Researcher: What stands out at this site is a tyrosine in a target loop, with the first and last helices of the binder gathered around it. The target is the Competence protein from Gracilibacillus, and the binder is a 94-residue minibinder.
Target sequence: MYRITKKTLAITPYYDLHFQSKVVETEKEVLSTDAPLQIIQENCLHYGASYEGRKQSVRHHLPFFQKTPIPIHPAHNIYCFPTKSPRSYDCYWLFYAHIYKINAGDYDSSVIHFTNGLQLILAESFHSLQNQYDRTSICKVVFQSLE
Starting binder sequence, the first template: SRSVAERLGEDELADIAARVADAELGVPAERKDPDRVRRFFREEFPDVLDEVVRRVREADDEPDGGLSWEVVRELIPAIGAALREARDRGIDLQ

Here is the predicted structure of the unmutated complex.
């Protein structure tokens, strides 16, 4: 099972017979036999509460009922958001602290610019991803105040 | 004439195939030609396309309206095999 740390930038689906995720870190990529949502769920448990419990906690404080941002480890500033429905075959999980900016790309796509200079191109609109980024910033403010 | 579900199934298959080619064959996903992929599966692997269309029809009854990870994972072996055959025959899908 992949362990989410401060080095984790993105968890991306990987369409292979053995590996189901490619995790982008600051210095390397890691292949995992677990699907992206499975990685999120296990790491939620590892850091002290289930994925469903964290999702409910965010929805208790904030009206983010779809594509809900997840505070994985607030004490270590680890917050992430899904790019679309978490059940979708092409859902990515992006880590808020590592995103420098989001730009619109070609054909209703987006370019994610990470603080380490890496880029990720997604077939999701700029407005959708910017909204998710902004929602996660609000989630971080709320959950920092609860620590 | 082709139904909406058949067109959507071809589109989904083209997207999934590009992603499988990236992961399994190292073919960059950004170098897509979805028309070539649709034609290849329509002409050479209609059984794979028919299964994708069937799954799209089943998903159309769902609130999310899209294919789940579980469904796509079941399709990967057949799609991967078709892509390897295209490569071995020198068929350009990009």
């Amino acid at each position: 099972m992949y362990r989410i740390t401060k080095k984790t930038l993105a968890i991306t689906p990987y369409y292979d017979l053995h590996f189901q995720s490619k995790v982008v870190e600051t210095e390397k990529e890691v292949l995992s036999t677990d699907a992206p949502l499975q990685i999120i769920q296990e790491n939620c448990l590892h850091y002290g509460a289930s994925y469903e419990g964290r999702k409910q906690s965010v929805r208790h404080h904030l009206p983010f009922f779809q594509k809900t941002p997840i505070p994985i480890h607030p004490a270590h500033n680890i917050y992430c958001f899904p790019t679309k429905s978490p059940r979708s075959y092409d859902c990515y999980w992006l880590f808020y602290a590592h995103i420098y900016k989001i730009n619109a790309g070609d054909y209703d796509s987006s370019v994610i610019h990470f603080t380490n200079g890496l880029q990720l191109i997604l077939a999701e609109s700029f407005h959708s991803l910017q909204n998710q980024y902004d929602r996660t910033s609000i989630c971080k403010v709320v959950f920092q105040s609860l620590e | 004439s082709r139904s909406v579900a058949e067109r959507l199934g071809e589109d989904e298959l083209a997207d999934i195939a590009a992603r499988v080619a990236d992961a399994e064959l190292g073919v960059p996903a950004e170098r897509k030609d979805p028309d070539r992929v649709r034609r290849f599966f329509r002409e050479e692997f209609p059984d794979v396309l028919d299964e994708v269309v069937r799954r799209v029809r089943e998903a159309d009854d769902e609130p999310d309206g899209g294919l789940s990870w579980e469904v796509v994972r079941e399709l990967i072996p057949a799609i991967g095999a078709a892509l390897r055959e295209a490569r071995d025959r020198g068929i350009d899908l990009q």

Modeller: That tyrosine is target Y89. In the starting model, binder E12 and D15 hydrogen-bond to it, while I16, L67, W69 and V72 pack against it. Nearby, binder R19 pairs with target D90 and Y15. These interfaces are model-generated, and the binding effects are predicted by scoring them, not measured.

Researcher: Start with binder S68, in the loop before the last helix, which makes only slight contact with target R87 and Y89. Does the S68V variant show enhanced affinity over the template?

Modeller: No, predicted affinity is greatly diminished. The model no longer settles on a trustworthy interface, so there are no new contacts to read. Valine swaps a small polar group for a greasy one, but the old contacts are too slight to explain so large a loss.

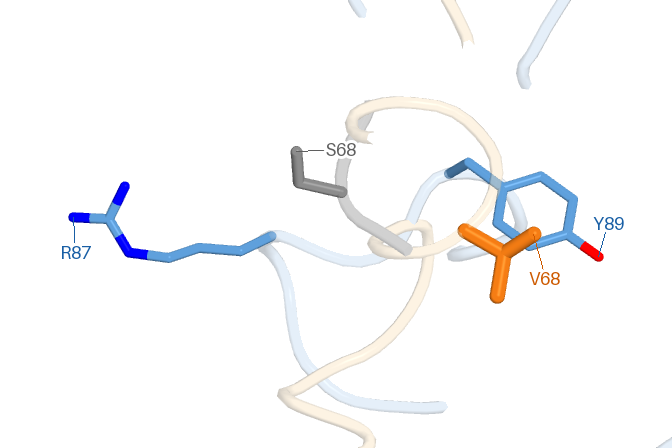
Close-up of S68V near target R87 and Y89, with the old side chain gray, the new one orange and the target's residues blue. In every panel, a dashed line is a polar contact in that particular model; the description keeps to bonds found in a majority of the models.

Researcher: Now A23, on the first helix. Its backbone hydrogen-bonds to target Y14, and its side chain packs against Y14 and Y15. What happens to binding if we go with A23H?

Modeller: Binding is predicted to get weaker. H23 packs on target Y14 and D16, but the contact with Y15 is gone, as is the backbone hydrogen bond. A bulkier, more polar ring probably suits this tyrosine-lined spot less well.

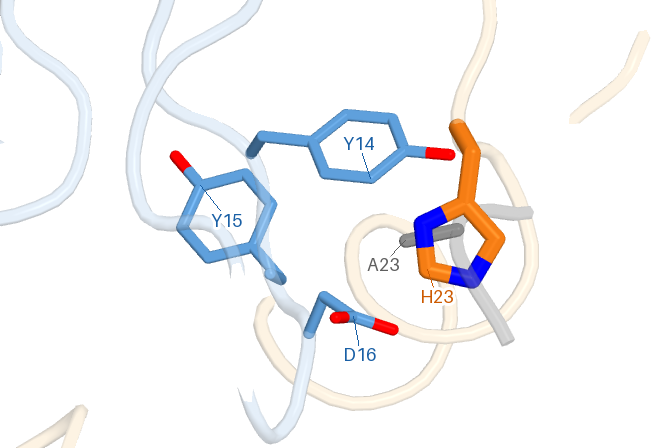
Close-up of A23H with target Y14, Y15 and D16.

Researcher: D64 sits in the loop before the last helix, just grazing target S85. Is binding impaired by D64E?

Modeller: No, it's predicted to be preserved, at about the template's level. E64 lightly touches S85 and R87, while binder R73 loses its packing on target Q20. The charge is unchanged and the site is marginal, which likely explains the small effect. The template stays as it was.

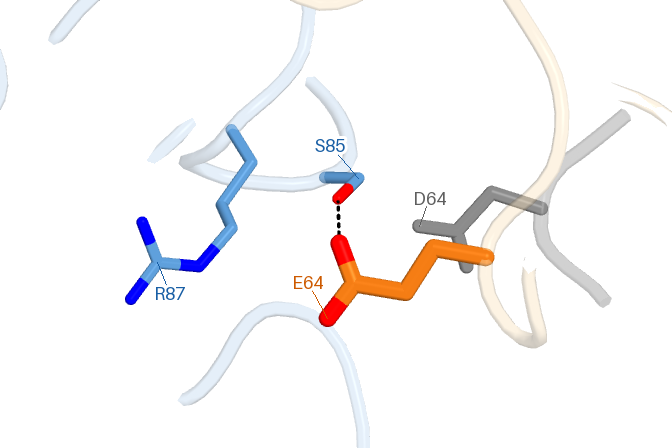
Close-up of D64E with target S85 and R87.

Researcher: D15, on the first helix, hydrogen-bonds to target Y89, though it also lies near D90, another negative charge. Any binding penalty from D15W?

Modeller: Yes, a severe one is predicted. No reliable interface emerges. Tryptophan is far larger and carries no negative charge, so it probably can't stand in for aspartate beside Y89.

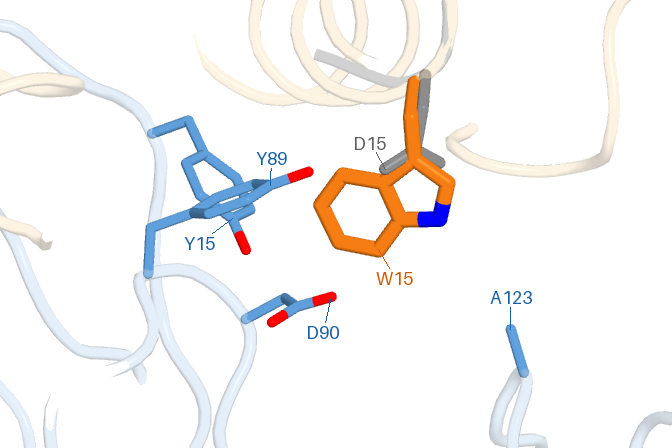
Close-up of D15W with target Y15, Y89 and D90.

Researcher: One turn further along that helix, R19 hydrogen-bonds to target Y15, packs on it, and forms a salt bridge with D90. Could R19L weaken the interaction with the target?

Modeller: Yes, it likely weakens it, and by a wide margin. The predicted interface falls apart. Leucine is uncharged, so it can't form the salt bridge with D90, a likely part of the loss.

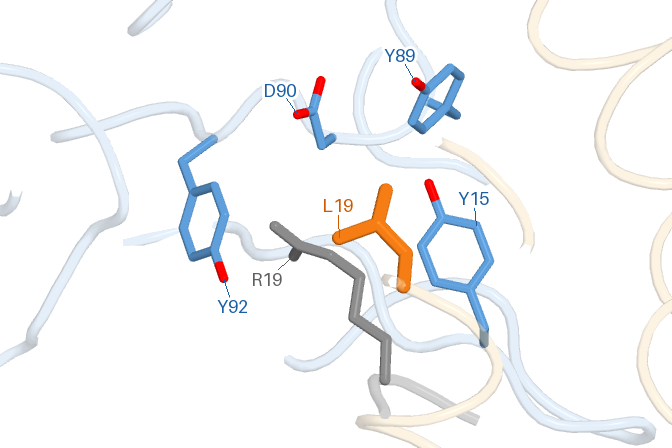
Close-up of R19L with target Y15, Y89, D90 and Y92.

Researcher: Back to A23, still alanine in the template, with its contacts to target Y14 and Y15. Does the A23V variant show enhanced affinity over the template?

Modeller: Yes, predicted affinity is enhanced. V23 packs on Y14, Y15 and D16. The backbone hydrogen bond to Y14 is absent here, as it is with histidine, so its loss doesn't decide the matter. A modestly larger, nonpolar side chain probably covers the tyrosines better. A23V is carried forward.

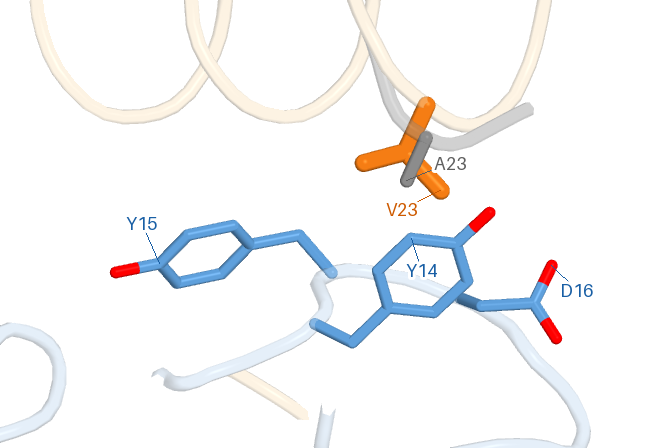
Close-up of A23V with target Y14, Y15 and D16.

Researcher: Next, a triple mutant. E24 on the first helix sits near target D16, like charge to like. On the last helix, W69 packs on P13, Y15, Q20, A35 and Y89, hydrogen-bonds to Q20, and shares a backbone-to-backbone hydrogen bond with R87; P77 packs on L17. What happens to binding if we go with E24K/W69S/P77W?

Modeller: Binding is predicted to get much weaker, with no dependable interface left. Serine gives up tryptophan's broad aromatic surface, which may contribute, but the three mutations come together and none can be singled out.

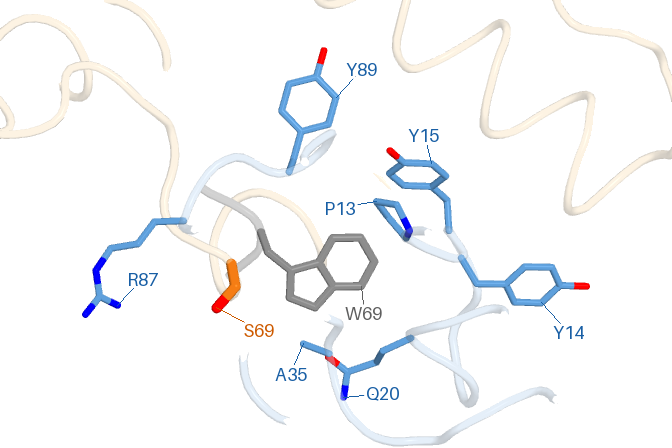
Close-up of W69S, laid onto the earlier pose, with target Y15, Q20, A35, R87 and Y89.

Researcher: Another triple, on the A23V template. E12 hydrogen-bonds to target Y89, R31 is in a loop with no steady target contact, and W69 has the contacts just described. Is binding impaired by E12D/R31Y/W69Y?

Modeller: Not at all; it's predicted to be enhanced. D12 now only grazes Y89, and Y31 still has no steady contact. Y69 packs on P13, Q20, A35 and Y89, hydrogen-bonds to the backbone of Y14 and Q20, and keeps the backbone link to R87. Binder V72 also gains packing on Y15. Tyrosine stays aromatic while adding a hydroxyl, which may help, but the gain belongs to the set. All three join A23V in the template.

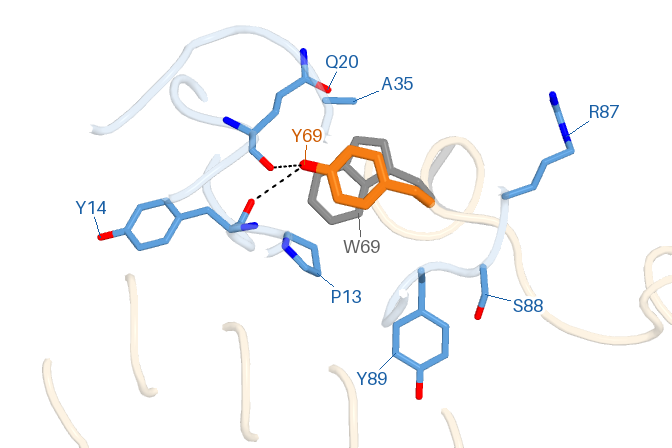
Close-up of W69Y with target P13, Y14, Q20, A35, R87 and Y89.

Researcher: In this template, R19's one steady contact is packing on target Y15. Any binding penalty from R19F?

Modeller: Yes, a large one is predicted, and the interface can't be placed with confidence. Phenylalanine offers an aromatic ring to Y15 but no positive charge near D90. That lack is a plausible cause, and it fits the leucine result too.

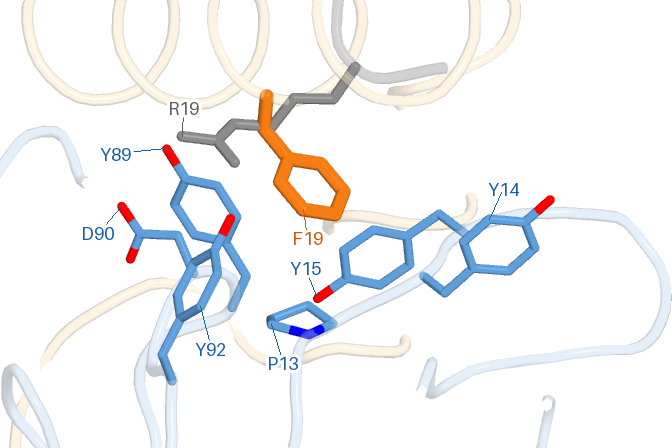
Close-up of R19F with target Y15, Y89, D90 and Y92.

Researcher: V72, on the last helix, packs on target Y15 and Y89. Could V72L weaken the interaction with the target?

Modeller: Yes, it likely weakens it, and sharply. The model finds no convincing interface. Leucine is just as greasy but larger, so limited room between the tyrosines is a reasonable guess.

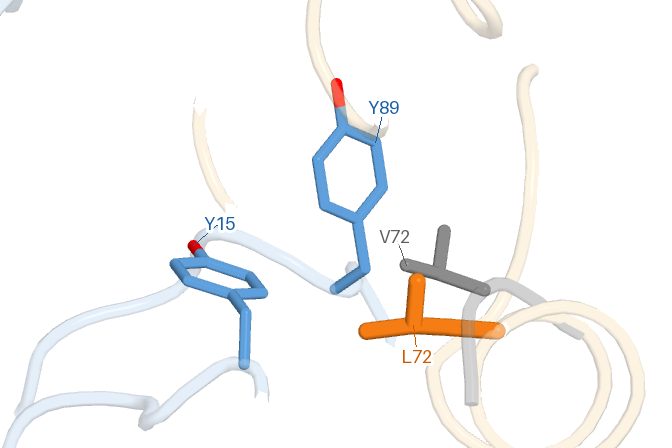
Close-up of V72L with target Y15 and Y89.

Researcher: D15 again, with its hydrogen bond to target Y89. Does the D15E variant show enhanced affinity over the template?

Modeller: No, predicted affinity is diminished, by a lot. E15 packs on Y89, but the hydrogen bond disappears. The charge is the same, so the longer side chain probably costs the fit that aspartate has.

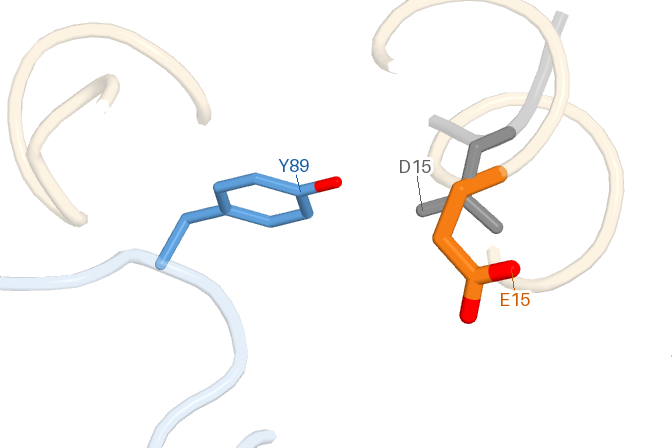
Close-up of D15E with target Y89.

Researcher: E24 has no steady target contact in this template. What happens to binding if we go with E24Q?

Modeller: It's predicted to improve. Q24 hydrogen-bonds to the backbone of target Y15. Elsewhere, Y69 shifts its packing towards L37 and R87, losing P13 and its hydrogen bonds to the backbone of Y14 and Q20, while binder E70 forms a salt bridge with R87. Removing a negative charge near D16 likely helps. E24Q joins the template.

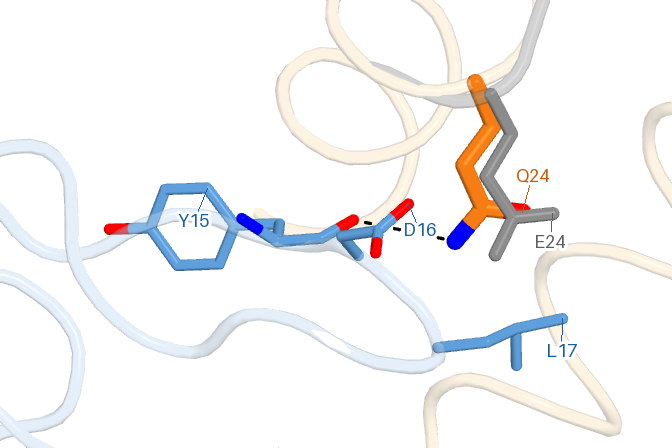
Close-up of E24Q with target Y15, D16 and L17.

Researcher: That brings up E70, on the last helix, with its new salt bridge to target R87. Is binding impaired by E70W?

Modeller: Yes, badly impaired, according to the prediction, with no interface to rely on. Tryptophan can't pair with R87's charge. Earlier templates lack that salt bridge, though, so its loss may not be the whole story.

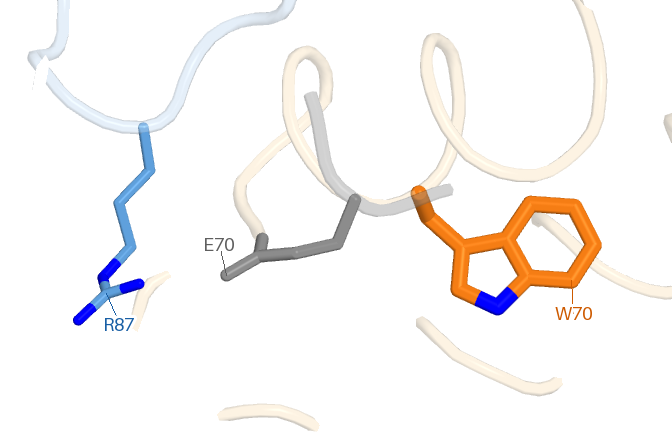
Close-up of E70W, laid onto the earlier pose, with target R87.

Researcher: A triple on this template: D15 hydrogen-bonds to target Y89, V20 on the first helix only brushes Y15, and Y69 packs on A35, L37 and R87 with its backbone link to R87. Any binding penalty from D15V/V20I/Y69H?

Modeller: Yes, a heavy one is predicted. V15 packs on Y89 without the hydrogen bond, I20 packs on Y15, and H69 hydrogen-bonds to Q20, packs on A35 and keeps the backbone link. Binder D12 picks up a hydrogen bond to Y89, but R19 trades its bond to Y15 for one to Y92, and E70 loses R87. D15 is a suspect, since other changes there also fare badly, but this mutant doesn't isolate it.

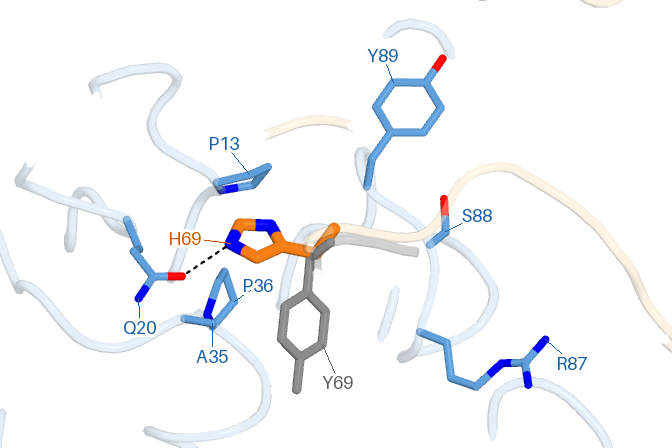
Close-up of Y69H with target Q20, A35, R87 and Y89.

Researcher: In the template, R19 again hydrogen-bonds to target Y15, packs on it, and forms the salt bridge with D90. Could R19Q weaken the interaction with the target?

Modeller: Yes, it likely weakens it a great deal. Q19 still packs on Y15, and D12 and V72 gain contacts with Y89 and Y15 respectively, yet the hydrogen bond and salt bridge are gone. Glutamine is polar but uncharged, so polarity alone doesn't seem to be enough.

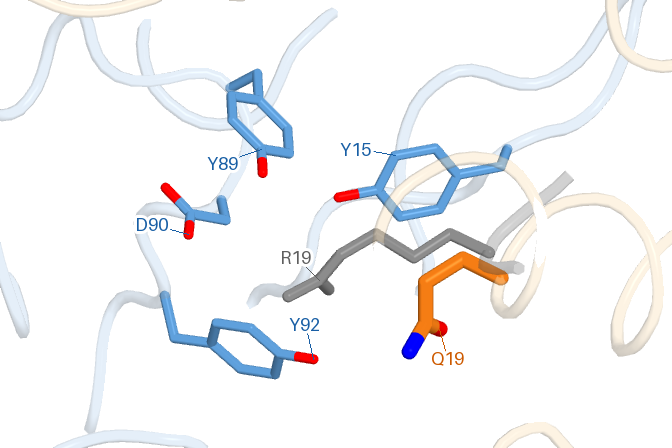
Close-up of R19Q with target Y15, Y89, D90 and Y92.

Researcher: And a different ring there, in place of the same R19 contacts: does the R19H variant show enhanced affinity over the template?

Modeller: No, predicted affinity is diminished, though less drastically than with leucine, phenylalanine or glutamine. H19 packs on Y15 but loses the hydrogen bond and the salt bridge, and E70 lets go of R87. Histidine is at best a weaker positive charge than arginine, which probably counts against it.

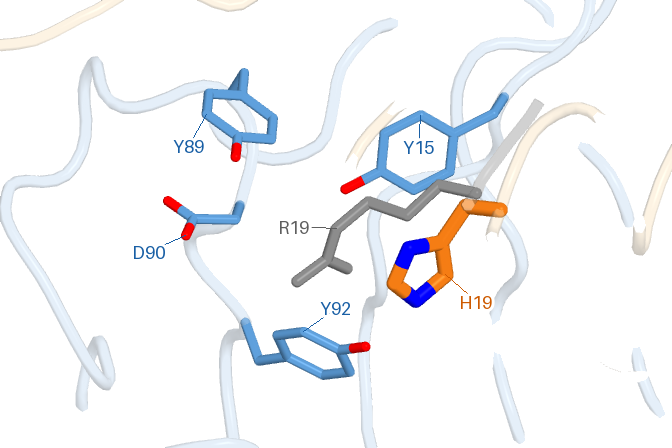
Close-up of R19H with target Y15, Y89, D90 and Y92.

Researcher: Q24 hydrogen-bonds to the backbone of target Y15. What happens to binding if we go with Q24D?

Modeller: Binding is predicted to get weaker. D24 has no steady contact. Y69 returns to P13 and Q20 but leaves L37 and R87, and E70 loses its salt bridge. Restoring a negative charge near D16 is a likely drawback.

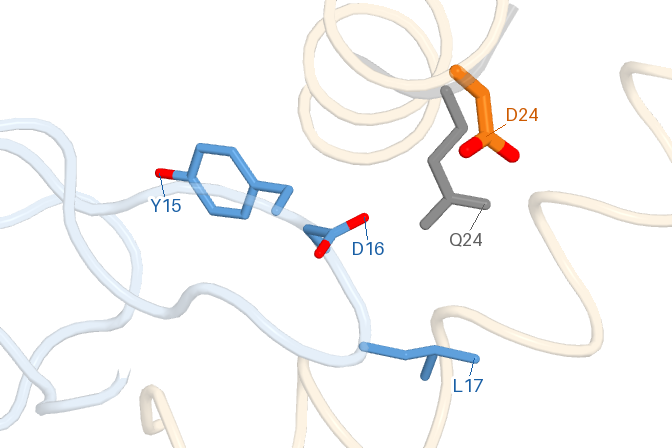
Close-up of Q24D with target Y15, D16 and L17.

Researcher: So which design comes out on top?

Modeller: The template with E12D, A23V, E24Q, R31Y and W69Y. It's predicted to bind far better than the starting design, through a confidently modelled interface.
Final design: SRSVAERLGEDDLADIAARVADVQLGVPAEYKDPDRVRRFFREEFPDVLDEVVRRVREADDEPDGGLSYEVVRELIPAIGAALREARDRGIDLQ

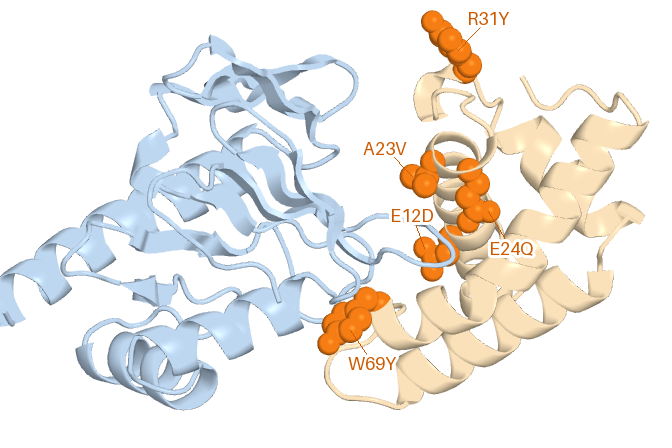
The whole final complex, with the target pale blue, the binder pale orange and the side chains that differ from the start as orange spheres.

Researcher: What does this target want from a binder?

Modeller: The predictions favor a first helix that brings charge to the target's Y15, Y89 and D90. Keep aspartate at 15 and arginine at 19; every replacement tried there alone is predicted to hurt, even the conservative D15E. At 23, choose a small nonpolar side chain, with valine ahead of alanine and histidine behind both. At 24, use neutral, polar glutamine rather than an acid near target D16; lysine there remains unresolved.

On the last helix, keep valine at 72 against Y15 and Y89, and glutamate at 70 facing R87. An aromatic at 69 looks sensible, and tyrosine is part of an improved set, but no mutant tests that position alone. I16 and L67 also pack on Y89, though neither is tested.

Avoid bulky or greasy replacements at 15, 19 and 70, added bulk at 72, and valine at 68. Position 64 seems to accept either acid.